The target is an ATPase from Gammaproteobacteria, possibly a single domain of it.

Target sequence: MHIETIQDIVEWSAAFHRSFRTHLQASVATSQDERAKMLSHYIGDHQLNLAKTIDALTPTESANALGTWCTEYFNEQPLPNTAKINPRWAELSADEIFSDVNGIYEQLVDLYRYLLSRCAATPASETLQQLIDIHEHQLKLMAHSVNRLQDI

Starting minibinder sequence: SELAREMAEAVERAMELGLKYHKKGRESIAFSFFIAALNAMRSAPENLERALEELEEEIERLEEEAQ

Predicted complex (target, then binder):
Amino acid sequence: MHIETIQDIVEWSAAFHRSFRTHLQASVATSQDERAKMLSHYIGDHQLNLAKTIDALTPTESANALGTWCTEYFNEQPLPNTAKINPRWAELSADEIFSDVNGIYEQLVDLYRYLLSRCAATPASETLQQLIDIHEHQLKLMAHSVNRLQDI
Amino acid sequence: SELAREMAEAVERAMELGLKYHKKGRESIAFSFFIAALNAMRSAPENLERALEELEEEIERLEEEAQ
Repeated sequence: MHIETIQDIVEWSAAFHRSFRTHLQASVATSQDERAKMLSHYIGDHQLNLAKTIDALTPTESANALGTWCTEYFNEQPLPNTAKINPRWAELSADEIFSDVNGIYEQLVDLYRYLLSRCAATPASETLQQLIDIHEHQLKLMAHSVNRLQDI
Repeated sequence: SELAREMAEAVERAMELGLKYHKKGRESIAFSFFIAALNAMRSAPENLERALEELEEEIERLEEEAQ
């Protein structure tokens, strides 16, 4: 499958969140930190609900085509260590897991804003803005829920 | 530039591989490629390609062991 249309981005995003749930819950299954396990169950349920919300997005035909990838965005950057691309949450505290999840959502929003900036003159921009709004709303909801969990 | 085109192609490949393994039910592998796609915006292309090759090799090894 190629990633060519906004519908492909919608499908990709929903798949992202389903895989996120599955990996997170599998990773913490062996954790000795009960708070981390409780948080991860809560976040995993949110990932599934978010995937369902994203599946329900229905781009118009005029919004389906992505623009050409903007080569100017791919600036040289400090090279990260790429050996650690699969997150390992079994050894993390609840706070560390929450920090990682926030970071992932920020990276998703960055991807959507990049695509939006390249599609501003195209029909795809409405759906990309919806994806941004959904993820920013979820960041606020997760922050509220984590604060209540820390009271335990 | 040619480097930027290589970056864009690597991002697209990582996104496609993530979706491929998700459809196979291999969710942790899929998630590794999903994260690689997000990180590609900050990586030089040669480092991303090396990481993708290493991940593909690990997957092939695990699939051979499962046979």

All structures and binding effects described here are computed predictions, not laboratory measurements.

Round 1 introduces S28Y and A36F into the starting binder, which is the first working design. Binder S28 hydrogen-bonds to target H23, while A36 has no consistent partner. The variant shows far poorer predicted binding. It cannot be placed reliably on the target, so the cause is uncertain, though either new ring may be too bulky.

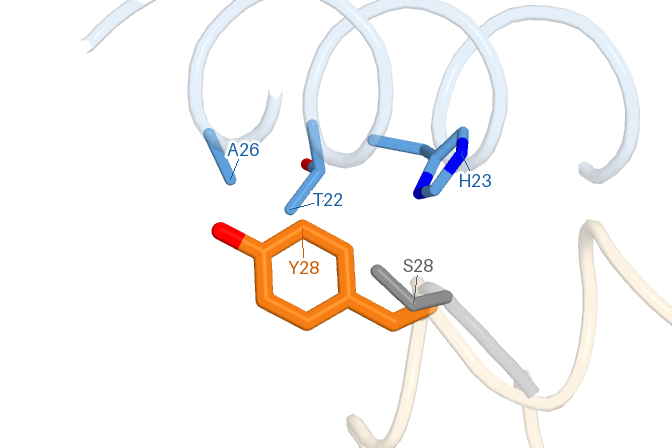
S28Y overlaid on the working pose near target T22, H23 and A26, with the old side chain gray, the new one orange and target residues blue. Throughout, dashed lines are the polar contacts of just the one model drawn; some don't hold up in repeat predictions, and the text doesn't count them.

Round 2 combines L3V, A8G and L38S. Binder L3 makes no regular contact, A8 rests on target W69, and L38 sits among target F16, Q107, L108 and L111. Modelled recognition of the target is much poorer than in the working design. No dependable complex emerges. Serine may leave a hydrophobic patch uncovered, and glycine may loosen the first helix.

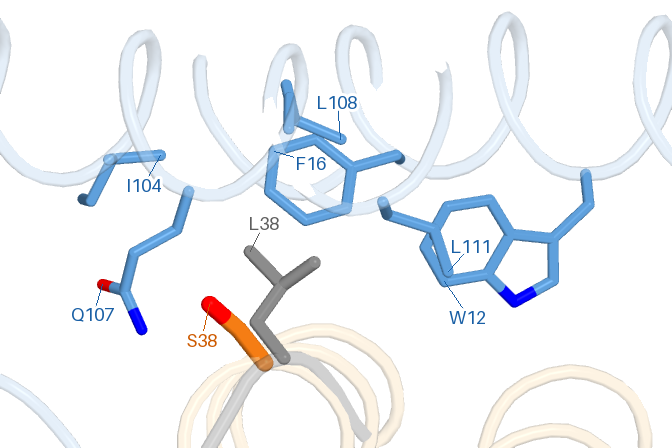
L38S overlaid near target F16, Q107, L108 and L111.

Round 3 tests L19G and H22T. Binder L19 touches target M1 and E11, while H22 meets target A15 and R18 and hydrogen-bonds to S19. The predicted outcome, relative to the working design, is a large loss. The binding mode is unresolved, but both shorter residues plausibly fall short of these partners.

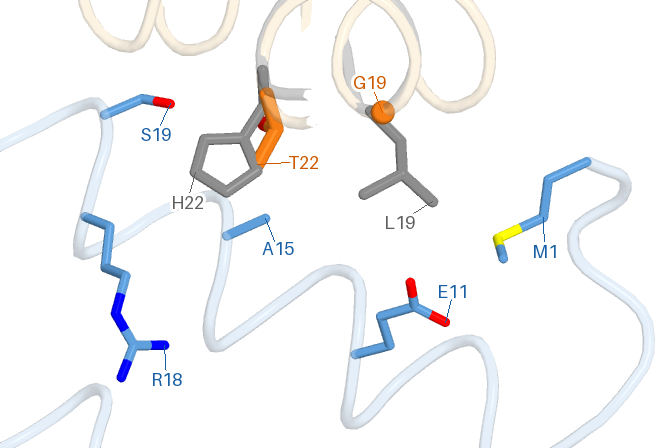
L19G and H22T overlaid near target M1, E11, A15, R18 and S19.

Round 4 makes E12D, F31V and S43N. Binder E12 and S43 only graze the target, whereas F31 lies against target F16, S19, F20, H23 and W89. This variant's computed binding is far weaker than that of the working design. Its placement is uncertain; loss of the well-surrounded ring is a likely cause, though not an isolated one.

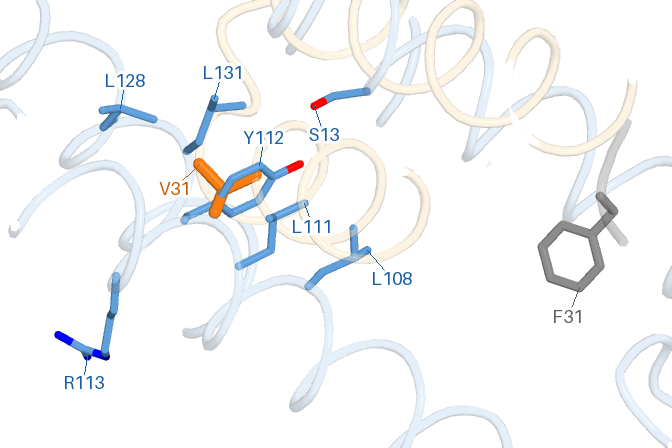
F31V overlaid on the working pose, with target S13, L108, L111 and Y112.

Round 5 pairs L38R with M41A. Binder L38 occupies the patch around target F16, and M41 contacts target Y73, F74 and Y114. By the model's reckoning, the variant is a much weaker binder, with no settled position. Burying a charge and stripping methionine from aromatic neighbours could each be costly.

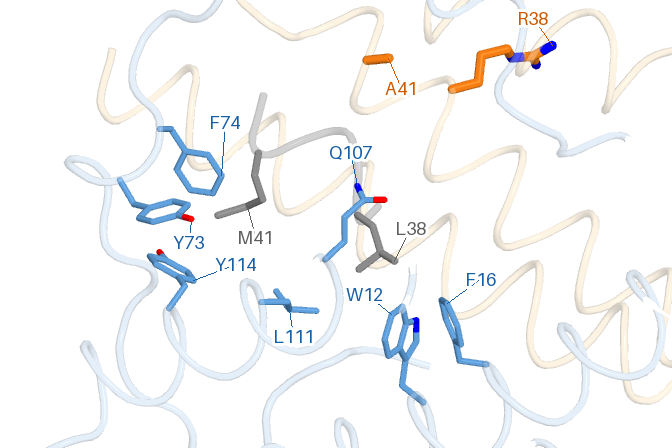
L38R and M41A overlaid near target F16, Y73, F74, L111 and Y114.

Round 6 introduces M15Y and F31L. Binder M15 nestles among target I3, W12 and W69, and F31 adjoins target F16 and F20. With these mutations, predicted affinity decreases sharply. No reliable arrangement is found. Both replacements are largely hydrophobic, which suggests that shape matters at one or both sites.

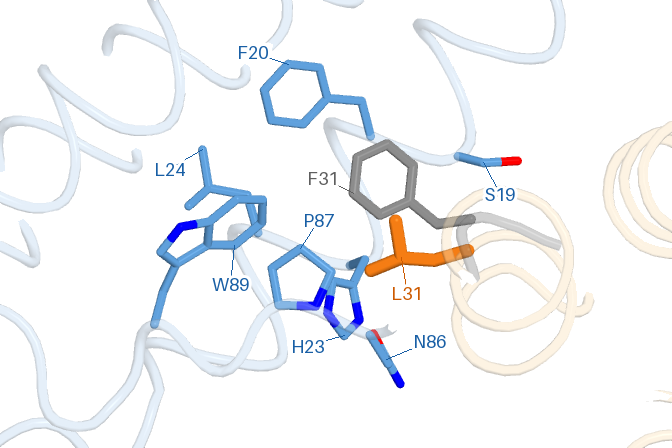
F31L overlaid near target S19, F20, H23 and W89.

Round 7 tests L19I and L38A, at binder leucines facing target M1 and E11 and the F16 patch, respectively. The variant shows much poorer modelled binding and no well-defined complex. Alanine probably underfills the patch, although the branching of isoleucine may also contribute.

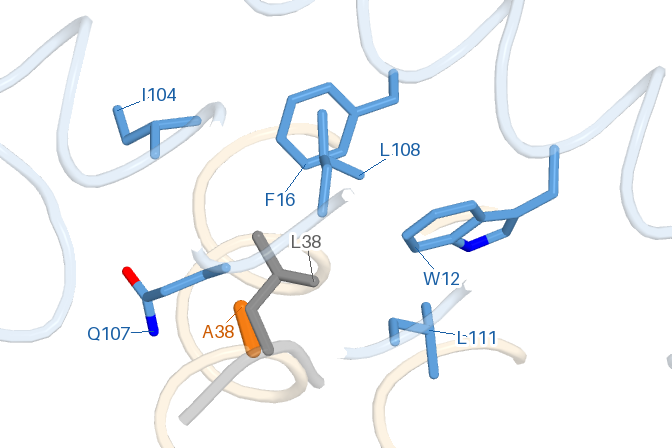
L38A overlaid near target F16, Q107, L108 and L111.

Round 8 combines F34R and R42H. Binder F34 covers target W12, A15, F16 and S19, and R42 forms a salt bridge with target D110. Predicted recognition is far poorer than in the working design. The new contacts cannot be trusted, but arginine presumably suits the aromatic surface badly, and the shorter, mostly neutral histidine is unlikely to keep the bridge.

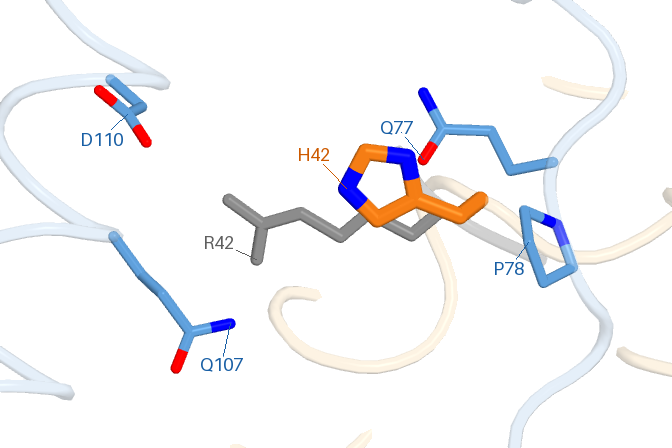
R42H overlaid near target Q77, P78, Q107 and D110.

Round 9 makes V11Y, E12F and L19R. Binder V11 contacts target F74, E12 skims target H2 and I3, and L19 meets target M1 and E11. The computed outcome is a heavy loss. The complex is too uncertain to show why; the larger side chains may crowd the first helix away from the target.

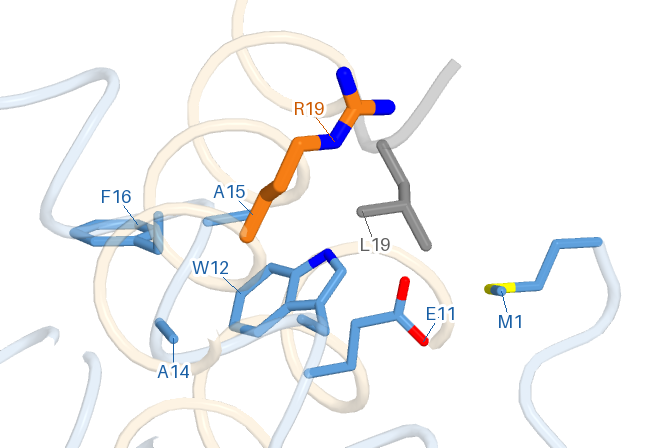
L19R overlaid near target M1, E11, W12 and A15.

Round 10 introduces A37I, R42K and N47I. Of these binder positions, only R42 has a steady partner, target D110. This variant's modelled binding is weaker than that of the working design. I37 reaches target W12, while K42 and I47 merely brush target Q107 and T82, respectively. The binder shifts, and its E16 releases target H2. The lost polar contacts may outweigh the added packing.

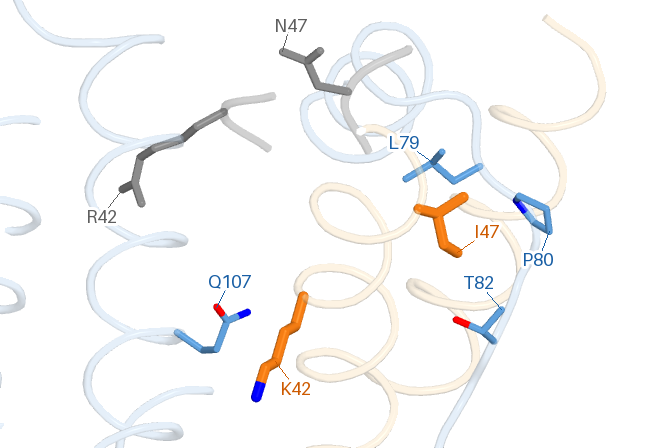
R42K and N47I near target L79, P80, T82 and Q107, with the old binder overlaid on the new pose.

Round 11 tests A8Y, M15V and N39L. Binder A8 touches target W69, M15 contacts target I3, W12 and W69, and N39 grazes target Q107. The model rates the variant a far weaker binder and finds no convincing placement. Tyrosine may overfill one site while valine underfills its neighbour. The starting sequence remains the working design.

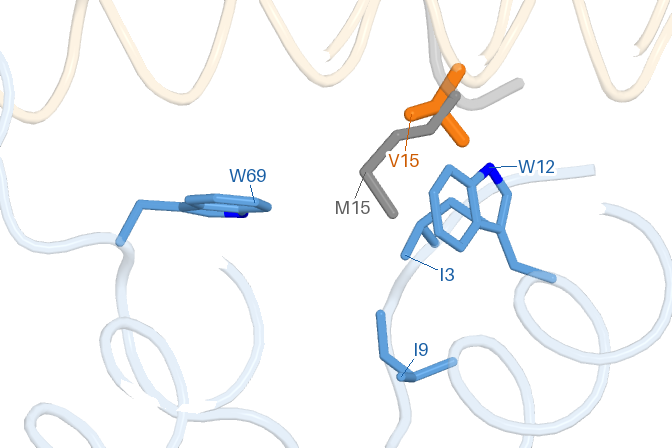
M15V overlaid near target I3, I9, W12 and W69.

Round 12 combines E27D, S28E and A37V. Binder E27 lies on target S19 and T22, hydrogen-bonding to S19; S28 hydrogen-bonds to target H23; and A37 has no regular partner. With these mutations, predicted affinity increases greatly, and all three enter the working design. D27 now hydrogen-bonds to T22, E28 lightly touches H23, and V37 meets target W12. Binder N39 gains target K84 and a hydrogen bond to the I85 backbone, and A4 gains target N75, while L38 loses L108 and R42 loses its salt bridge. The second helix may seat better, but no single mutation can be credited.

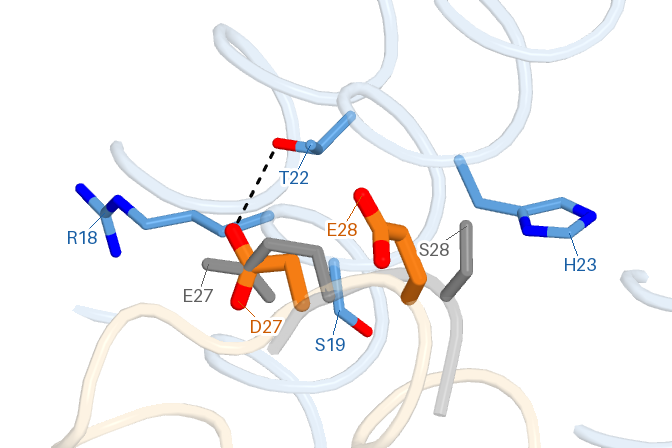
E27D and S28E with target R18, S19, T22 and H23.

Round 13 makes E12L and L48K. In the updated design, binder E12 rests on target C70 and L48 on target F74. The variant shows better predicted binding, and both mutations are carried forward. L12 contacts target W69 as well as C70, and K48 hydrogen-bonds to the F74 backbone. Binder R42 trades a hydrogen bond to the target A83 backbone for contact with L79, and V37 leaves W12. Leucine plausibly suits its nonpolar neighbours better than glutamate, and lysine offers a donor to a backbone carbonyl; either may be responsible.

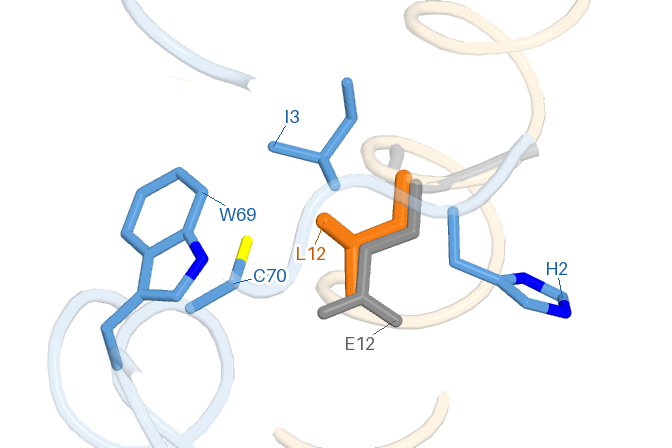
E12L with target H2, I3, W69 and C70.

Round 14 introduces M15W, E16G and A30M. Binder M15 sits among target I3, W12 and W69, E16 touches target M1 and hydrogen-bonds to H2, and A30 skims target S19. Modelled recognition is far poorer than in the working design. W15 gains target I9 and L111 but loses W69, G16 scarcely reaches M1, and M30 meets A15 and S19. Binder L12 also leaves W69 and C70. The bulky indole and the missing hydrogen bond may together unseat the first helix.

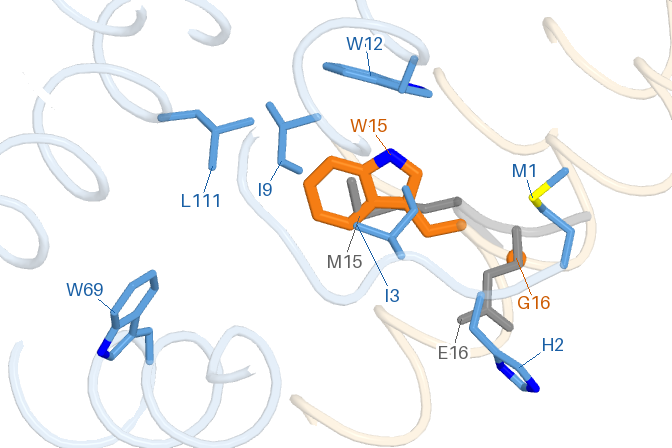
M15W and E16G with target M1, H2, I3, W12 and W69.

Round 15 tests A40Q, R42L and A44V. Binder R42 contacts target L79 and Q107 and again bridges to D110, while A40 and A44 graze target F74 and N81, respectively. The predicted outcome is a large loss. L42 keeps only Q107, Q40 has no lasting partner, and V44 just brushes the target loop from L79 to N81. Binder L12 also loses W69. Removal of the charge pair is a plausible contributor.

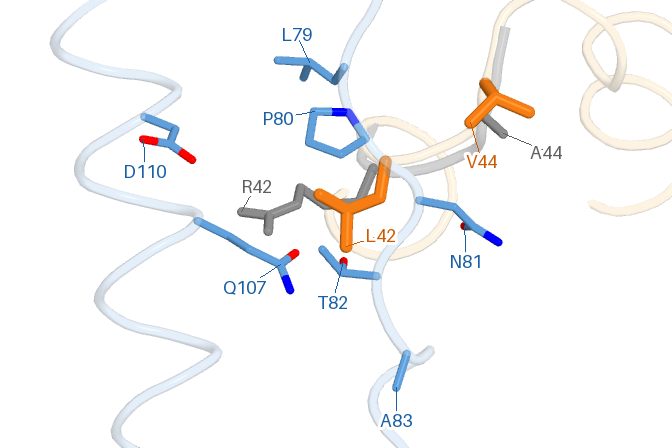
R42L and A44V with target L79, P80, N81, Q107 and D110.

Round 16 pairs A40F with K48P. Binder A40 lightly touches target F74, whose backbone accepts a hydrogen bond from K48. This variant's computed binding is weaker than that of the working design. F40 and A44 now lie against F74, but P48 has no partner, binder S1 and A4 release target N75, and L12 leaves W69. Extra packing around F74 may come at the expense of the first helix.

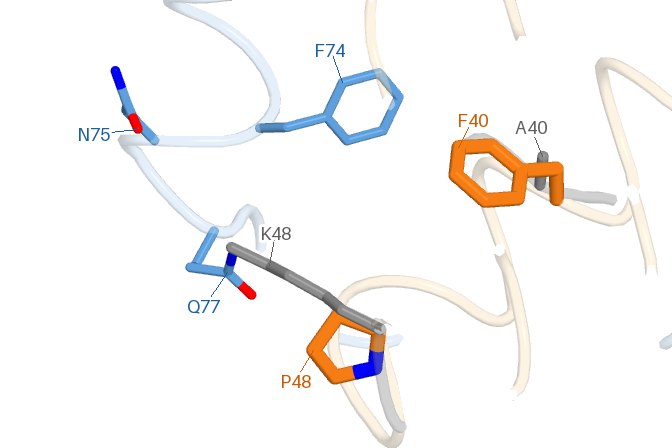
K48P and A40F with target F74, N75 and Q77.

Round 17 combines D27E, P45G and K48P. Binder D27 touches target S19 and hydrogen-bonds to T22, P45 rests on target Q77, and K48 bonds to the F74 backbone. By the model's reckoning, the variant is about as good a binder as the working design, which is retained. E27 keeps both neighbours without the hydrogen bond, G45 skims the target loop, and P48 makes no steady contact. Binder R42 gains a bond to the target A83 backbone and A44 gains F74, which may compensate. Neither lost hydrogen bond appears indispensable.

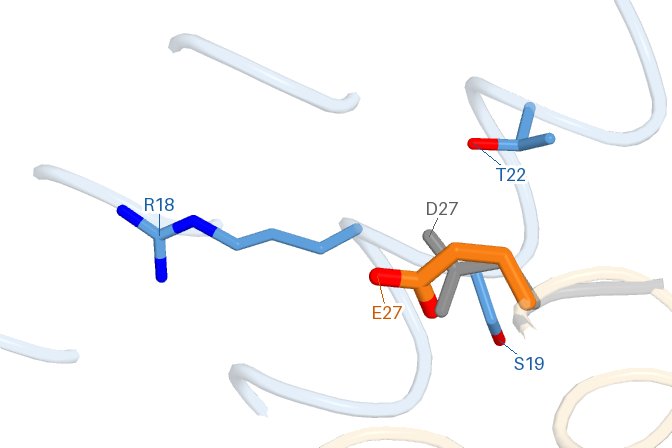
D27E with target R18, S19 and T22.

Round 18 makes F34L, L38A and A44F. Binder F34 covers target W12, A15, F16 and S19, L38 contacts target F16, I85, I104 and Q107, and A44 grazes target N81. With these mutations, affinity is expected to decrease. L34 retains only W12 and F16, A38 keeps just a backbone hydrogen bond to Q107, and F44 meets F74. Binder L12 loses W69 and C70. The added ring probably cannot offset thinner packing at the centre of the interface.

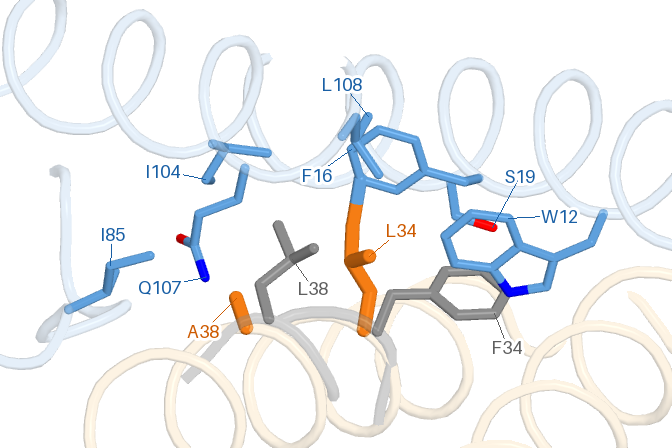
F34L and L38A with target W12, F16, S19, I85, I104 and Q107.

The best design overall is that of round 13, which carries E12L, E27D, S28E, A37V and L48K and is predicted to bind far better than the start.

Final sequence: SELAREMAEAVLRAMELGLKYHKKGRDEIAFSFFIAVLNAMRSAPENKERALEELEEEIERLEEEAQ

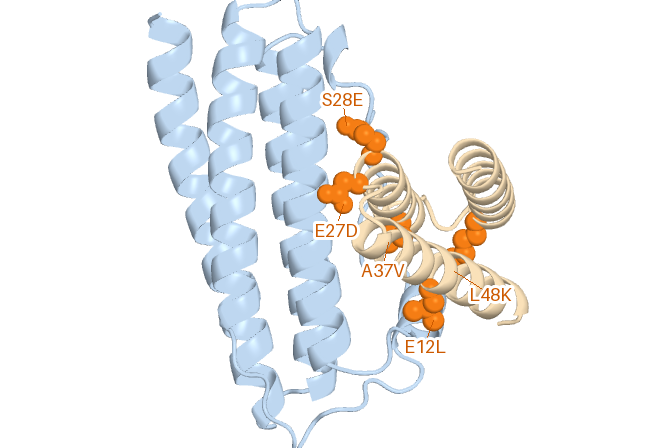
The final complex, with the target pale blue, the binder pale orange and side chains that differ from the start as orange spheres.

The predictions favor a closely fitted hydrophobic face across the binder's first two helices, although every round changes several residues, so individual roles are inferred. On the second helix, they favor aromatic rings at 31 and 34 against the target helix spanning W12 to H23, leucine at 38 between target F16, I85 and I104, and methionine at 41 beside target Y73 and F74. On the first, they favor a small residue at 8, leucine at 12 against target W69 and C70, flexible methionine at 15 beside target W12, and leucine at 19.

Around this core, the favored polar residues are binder E16 near target H2, arginine at 42 near target D110, and acidic residues at 27 and 28 near target T22 and H23. Position 27 seems to accept either acid, and lysine at 48 appears replaceable in some combinations. The predictions argue against shrinking the core side chains, placing charge at 34 or 38, replacing R42, or putting glycine or extra aromatic bulk on the contact face of the first helix.